Mutating a minibinder against an ArsC family protein

The surface that the binder covers is a largely helical patch, bordered by loops, on an ArsC family protein from Bacillaceae. The binder is a helical protein of 91 residues. Every structure here is computed, and every effect comes from comparing predicted interfaces, with nothing measured.

Target sequence: MIQLYTFSSCTSCRKARDILNEHQIPFKEKNMSIDPLTREELLHILTYTTNGTSEITSKRSQDVKNLSVELDDLSLNEWIELAVQHPGILRRPLLVADEQLIVGFNKEEYAGFVKKYKLRHEKEDLTPVACS

Starting binder: MKEEELSRLIEEYVEKLKGAESEEELERLAEEFVEKAKNIGVSIREARRRLFKRKDFLSKFDPKIDELAEKFLIYVIELNMKLKKEEEANQ

Predicted starting complex, target first:
Amino acid sequence: MIQLYTFSSCTSCRKARDILNEHQIPFKEKNMSIDPLTREELLHILTYTTNGTSEITSKRSQDVKNLSVELDDLSLNEWIELAVQHPGILRRPLLVADEQLIVGFNKEEYAGFVKKYKLRHEKEDLTPVACS
Amino acid sequence: MKEEELSRLIEEYVEKLKGAESEEELERLAEEFVEKAKNIGVSIREARRRLFKRKDFLSKFDPKIDELAEKFLIYVIELNMKLKKEEEANQ
């Protein structure tokens, strides 16, 4: 299952959604600003990261500045508790697929994901189309 | 070979987690897990993702494994973050 985590009023989230819909890729969407992530969801996302929490923290956001908390000093459990209570510290969108995490919106990364998805899910990829 | 070794590592630690009785034991097991993954030549990220998938499957039959594995994975991720910071500091 492909999961897209978004925020309200998020241009990058709209772009991500539009690309997936354009290519008819099925996904579930969760709006983190309305329905905060659980500890299990955050842990699941973190299992995809190479560098941990820094990959999915939006350090320049106003929400981070408003907290007046040094995020780099937090234990992982403390960071998770903060992200549950203040989803605004998370980068968005977050695309979680079986083997991949894409953080934020990058057109080339999304194009690459779409290509890989179609190769894996086109069970009849020998359809001969002689013309465009 | 790496896939077979990784599968054995995952099953080994699932069994060790079932027997863990303290947070201190989970932390020790996480250190061992990370070291064994390195010795196999598998990234810590791949090893912990495989463990997460395995625990997610097993939790349908034994809910206690879910809590223990989550605490364990938190230690594994935290240890990996610490190791990354140490690598950066060695420049």

At the start, binder helices 3 and 4 lie across the target stretch from E40 to G52 and also reach target L76 and E99. All mutations are in the binder. Each mutant is built on and compared with the reference, meaning the best design so far.

1. Where does K84->R stand relative to the reference in predicted binding? Level with it. On helix 4, lysine rests against target loop residue T50. Arginine keeps that contact and adds a hydrogen bond to target N51, with no evident benefit. K84 stays.

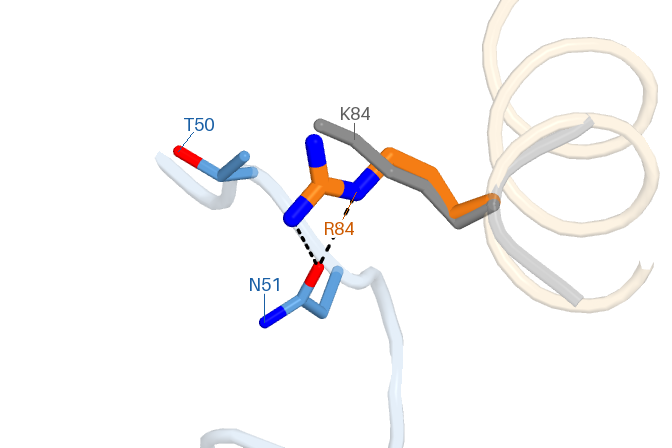
K84->R near target T50 and N51, with the old side chain gray, the new one orange and target residues blue. Throughout, dashed lines are the polar contacts of just the one model drawn; the text follows the consensus of the predictions, so the two can differ.

2. Does R48->A push the predicted affinity up or down? Up. The helix 3 arginine hydrogen-bonds to the backbone of target L46, T47 and T49, whereas alanine only grazes T47. Binder L73 and I77 lose contacts too, so the contacts do not explain the gain. This mutant becomes the reference.

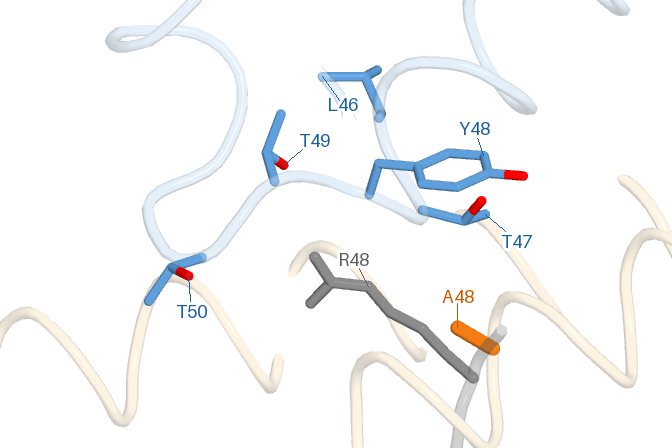
R48->A beside target residues L46 through T50.

3. Is I74->V bad news for modelled binding? No, it is good news. On helix 4, the shorter valine keeps its hydrophobic contacts with target L43 and L76 and gives up N77, while binder I77 regains target L46. These small shifts offer no clear reason for the gain. V74 is carried forward.

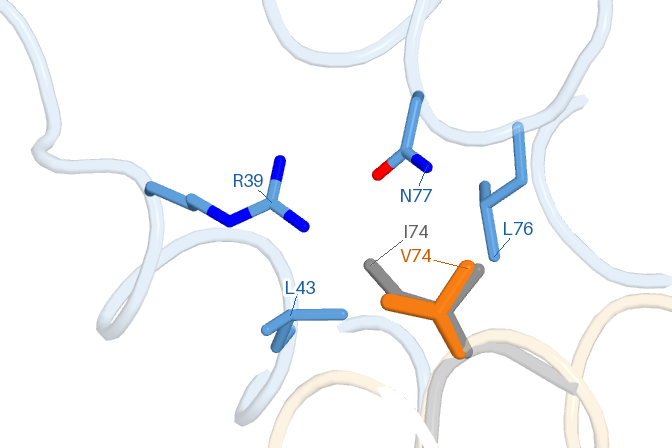
I74->V among target R39, L43, L76 and N77.

4. How does I40->M compare with the reference in predicted binding? About the same. Neither side chain at this helix 2 position touches the target steadily, and binder I77 losing its contact with target L46 has no visible cost. I40 stays.

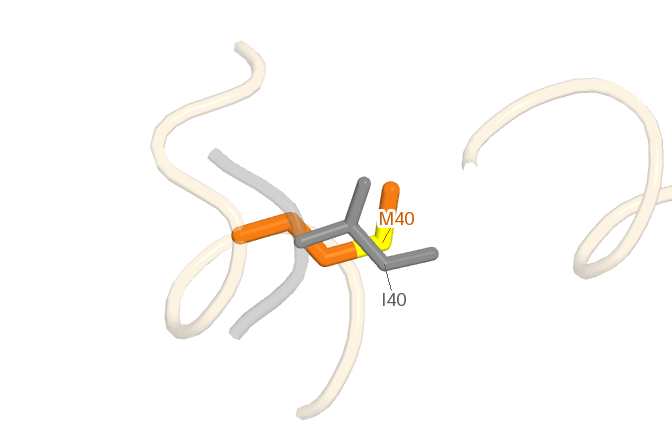
I40->M, with no target residue close enough to draw.

5. Which way does E78->N move the computed affinity? Down. The helix 4 glutamate lies against target L76 and hydrogen-bonds to its backbone. Asparagine, shorter and neutral, keeps the contact but loses the bond, which may contribute to the drop. E78 stays.

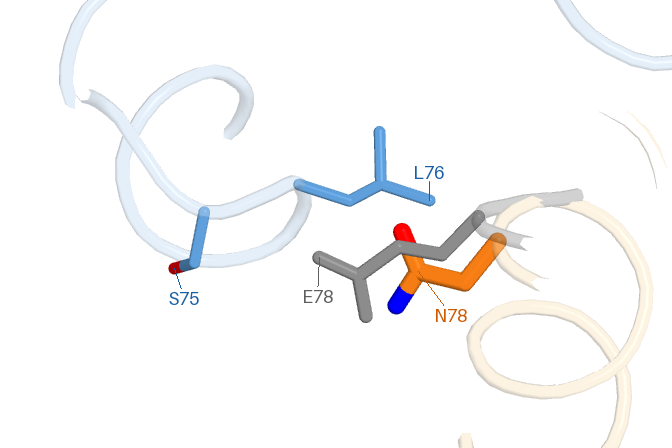
E78->N next to target S75 and L76.

6. Does I77->S harm predicted binding? Yes, severely. The helix 4 isoleucine sits against target L46 and L76, and with serine no reliable bound arrangement emerges. A small polar side chain probably leaves these leucines without a hydrophobic partner. I77 stays.

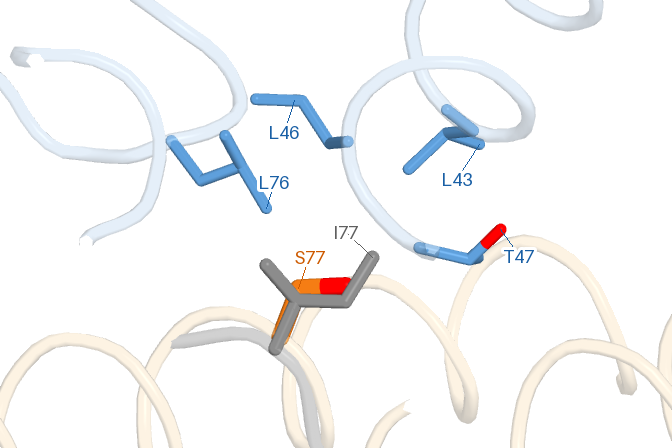
I77->S facing target L43, L46, T47 and L76.

7. Where does E78->R place the binder in modelled affinity? Far behind the reference. Glutamate touches target L76 and bonds to its backbone, but the arginine mutant cannot be placed with confidence. Greater length or reversed charge could be responsible. The mutation is dropped.

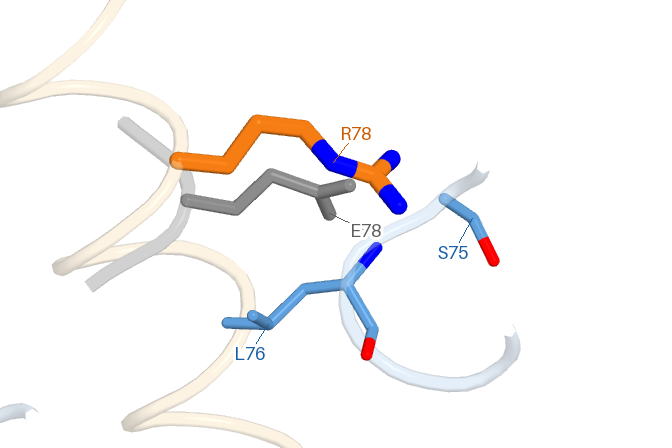
E78->R next to target S75 and L76.

8. Does K55->R + V74->E + M81->K raise or lower predicted affinity? It lowers it sharply, leaving the binding geometry uncertain. In the reference, K55 on helix 3 forms a salt bridge with target E40. On helix 4, V74 meets target L43 and L76, and M81 covers target G52 and T53. Charging two nonpolar contacts is a plausible cause, though no single mutation can be blamed. None is kept.

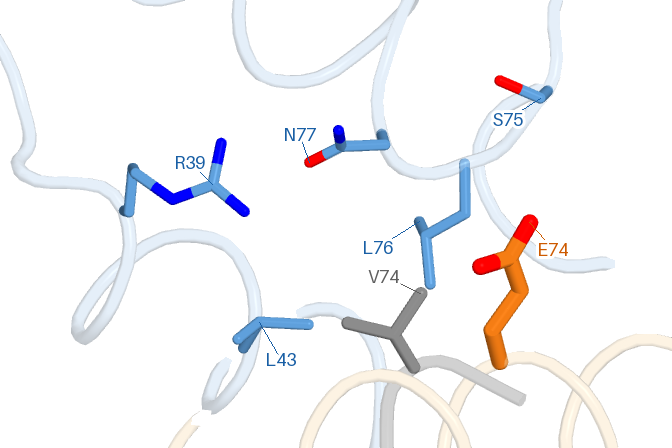
V74->E among target R39, L43, S75, L76 and N77.

9. Is K55->L + V74->K + M81->E a setback for computed binding? Yes, a large one, again without a dependable bound model. Leucine cannot form the salt bridge to target E40, and positions 74 and 81 now carry the opposite charges to those just tried. Both triple mutants fit a preference for nonpolar residues there, without proving it for either position. The reference stands.

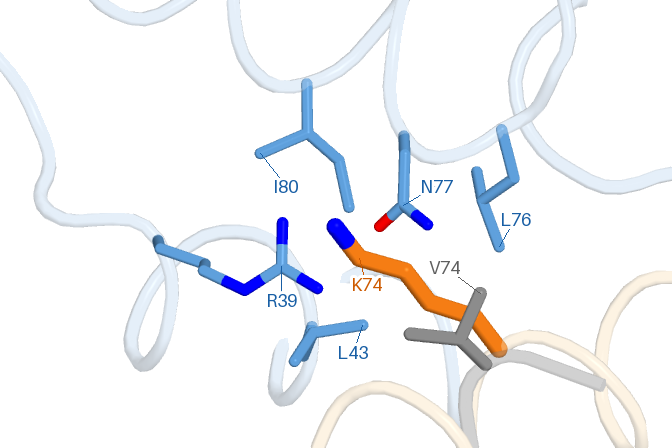
V74->K, laid onto the earlier design's pose, near target L43, L76 and I80.

10. Where does E70->Q stand in predicted binding? Ahead of the reference. The helix 4 glutamate touches target L43, while glutamine touches both L43 and E40, and binder F52 gains contact with target T47. Removing a negative charge probably eases the approach to the acidic E40. Q70 is carried forward.

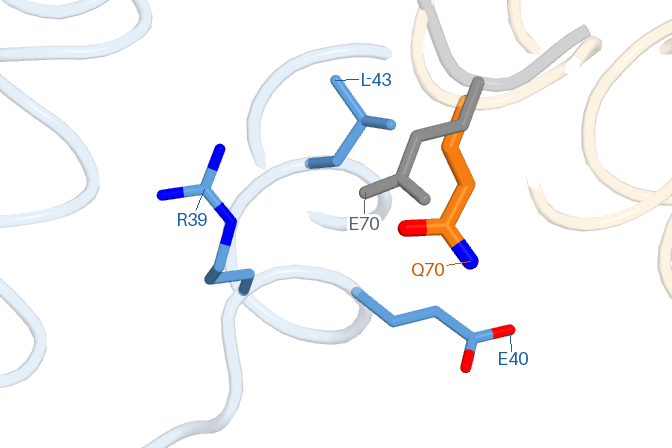
E70->Q near target R39, E40 and L43.

11. Does E27->K send the modelled affinity up or down? Far down. This helix 2 position has no stable target contact before or after. Binder R49 gains contact and a backbone hydrogen bond with target T47, while binder F52 loses its contact with T47. These shifts hardly explain so large a fall, and the charge reversal may act indirectly. E27 stays.

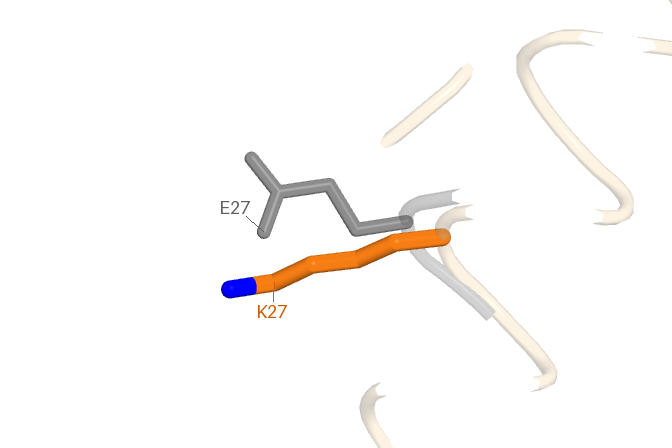
E27->K, with no target residue close enough to draw.

12. Is A48->N + F52->Y + V74->W bad news for predicted binding? No, it is an improvement. On helix 3, N48 touches target T47 as alanine does, and Y52 keeps target L43, H44 and T47 while releasing E40. On helix 4, valine in this reference reaches only target L76, whereas tryptophan spreads over R39, L42, L43, L46, L76 and I80. Binder R45 and R49 rearrange their hydrogen bonds, and binder K55 loses its salt bridge to target E40. The credit cannot be divided among the three mutations, and all enter the new reference.

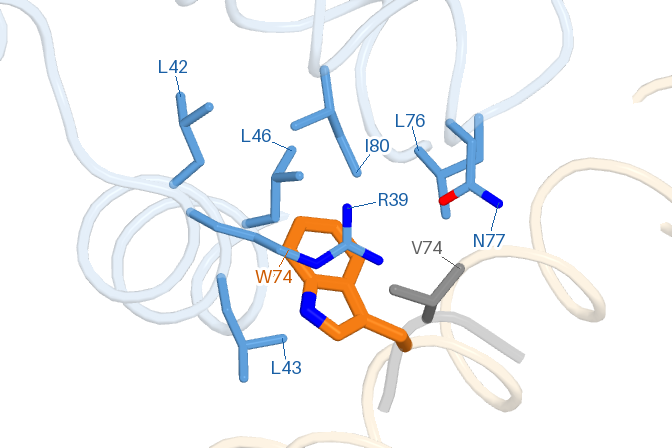
V74->W among target R39, L42, L43, L46, L76 and I80.

13. How does D66->E fare against the reference in computed binding? It draws level. The helix 4 aspartate sits near the like-charged target E40, and glutamate makes no lasting contact. Any repulsion relieved seems too weak to matter. D66 stays.

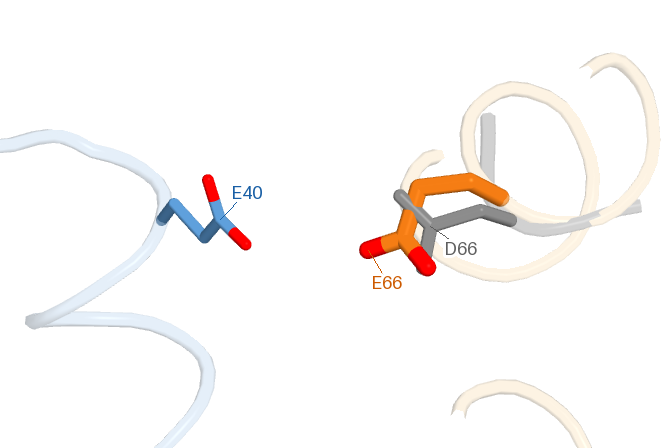
D66->E near target E40.

14. Which way does Y52->H shift predicted affinity? Steeply down. Tyrosine on helix 3 spans target L43, H44 and T47, but histidine holds only H44, and binder K53 loses its salt bridge to target E99. The smaller, more polar ring apparently covers this surface less well than tyrosine or phenylalanine. Y52 stays.

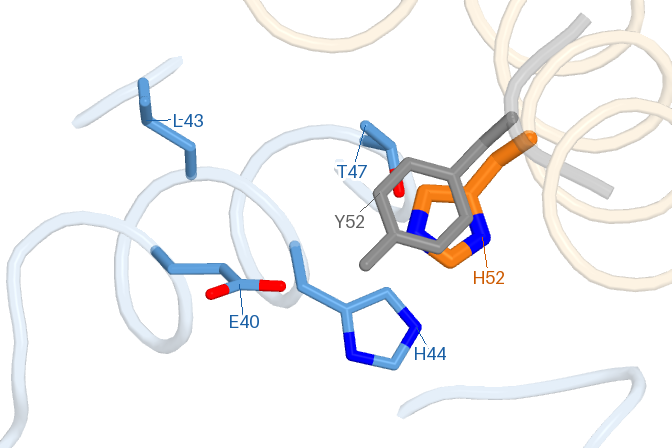
Y52->H facing target E40, L43, H44 and T47.

15. Does W74->E hurt modelled binding? Yes, it does. Glutamate forms a salt bridge with target R39 and still touches L76, but abandons L42, L43, L46 and I80. Binder E78 also regains its bond to the backbone of target L76. The new polar contacts seem not to offset placing a charge in a hydrophobic patch. W74 stays.

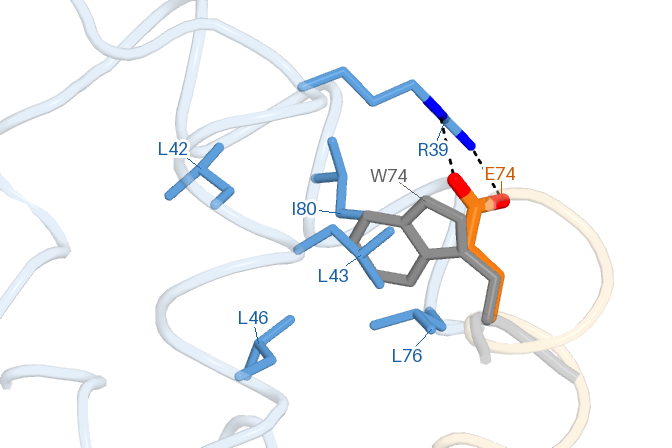
W74->E among target R39, L42, L43, L46, L76 and I80.

16. Where does W74->I stand in predicted affinity? Level with the reference. Isoleucine touches only target L76 and N77, while binder I77 picks up target T47 and binder E78 bonds to the backbone of target L76. Nonpolar character therefore seems to matter more here than tryptophan's broad reach. W74 is retained.

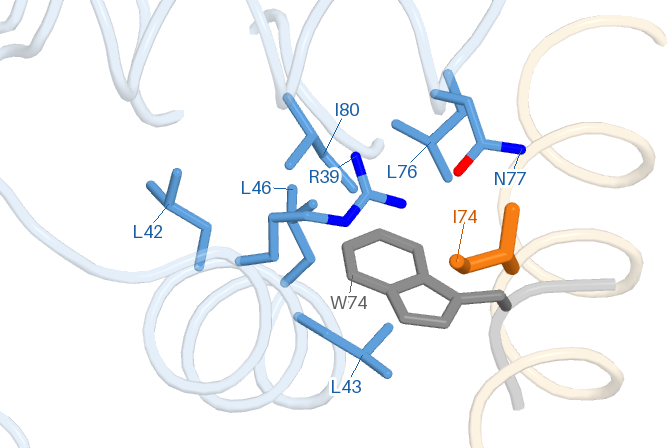
W74->I near target L43, L46, L76, N77 and I80.

17. Does E78->F move the computed affinity up or down? Down, by a wide margin. Glutamate rests on target L76, whereas phenylalanine only brushes target L74, S75 and L76, and binder K53 loses its salt bridge to target E99. A nearby leucine is apparently not enough to make room for an aromatic ring. E78 stays.

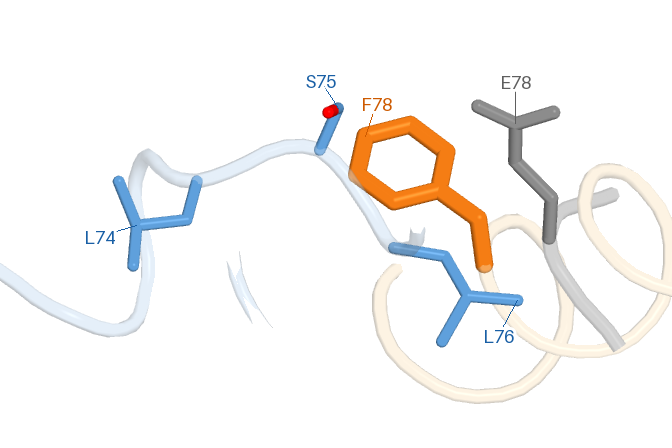
E78->F beside target L74, S75 and L76.

18. Is R45->E + L73->H + K85->R bad news for predicted binding? Yes, very, and no trustworthy complex results. In the reference, R45 on helix 3 lies against target Y48 and T49 and bonds to the backbone of Y48 and E99. On helix 4, L73 touches target L43, and K85 bonds to the backbone of target D72. Glutamate cannot donate arginine's hydrogen bonds, and histidine makes a hydrophobic contact more polar, but the effects cannot be separated. None is kept.

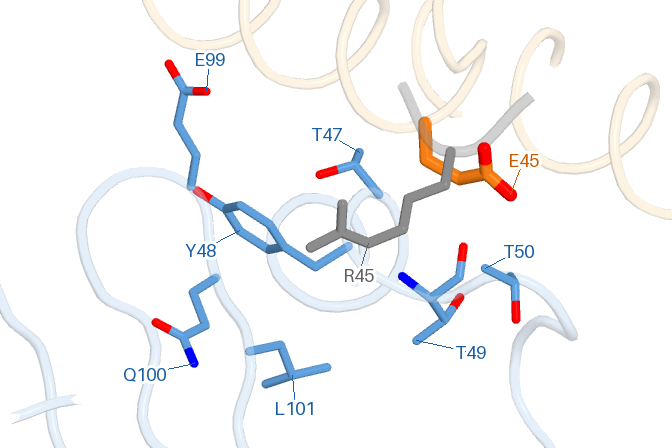
R45->E near target T47 through T50 and E99 through L101.

19. Where does E78->Y leave the binder in modelled affinity? Far behind the reference. Glutamate contacts target L76, while the tyrosine mutant has no convincing placement. As with arginine and phenylalanine, a larger side chain may fit poorly here. E78 stays.

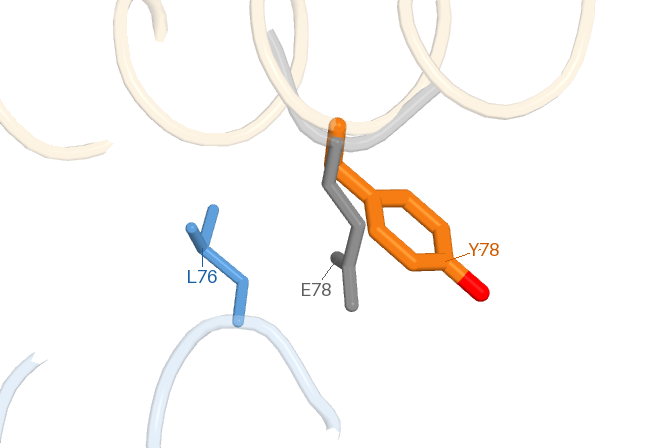
E78->Y, laid onto the earlier design's pose, beside target L76.

The best design overall is mutant 12, which differs from the start by R48->N + F52->Y + E70->Q + I74->W. Its predicted binding is far better than that of the start, and its interface is modelled with confidence.

Final binder: MKEEELSRLIEEYVEKLKGAESEEELERLAEEFVEKAKNIGVSIREANRRLYKRKDFLSKFDPKIDELAQKFLWYVIELNMKLKKEEEANQ

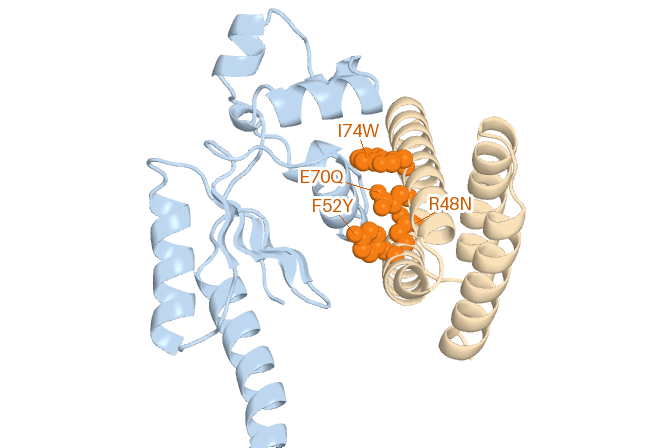
The final complex, with the target pale blue, the binder pale orange and side chains that differ from the start as orange spheres.

The predictions favor a hydrophobic center over target L43, L46 and L76. That means isoleucine rather than serine at binder position 77, a nonpolar residue such as tryptophan or isoleucine at 74, and tyrosine or phenylalanine at 52, across target L43, H44 and T47. Binder L73 and M81 add nonpolar cover, though they are only tested in combination with other mutations.

Around this center, the predictions favor neutral glutamine at binder position 70 near target E40, something smaller than arginine at 48, and glutamate at 78 over every replacement tried. Binder R45, R49, K53 and K85 supply polar contacts in the final model, but their individual worth is untested. The changes to avoid are a charge at 74, a small polar residue at 77, histidine at 52, bulky residues at 78 and lysine at 27, even though that position lies off the interface.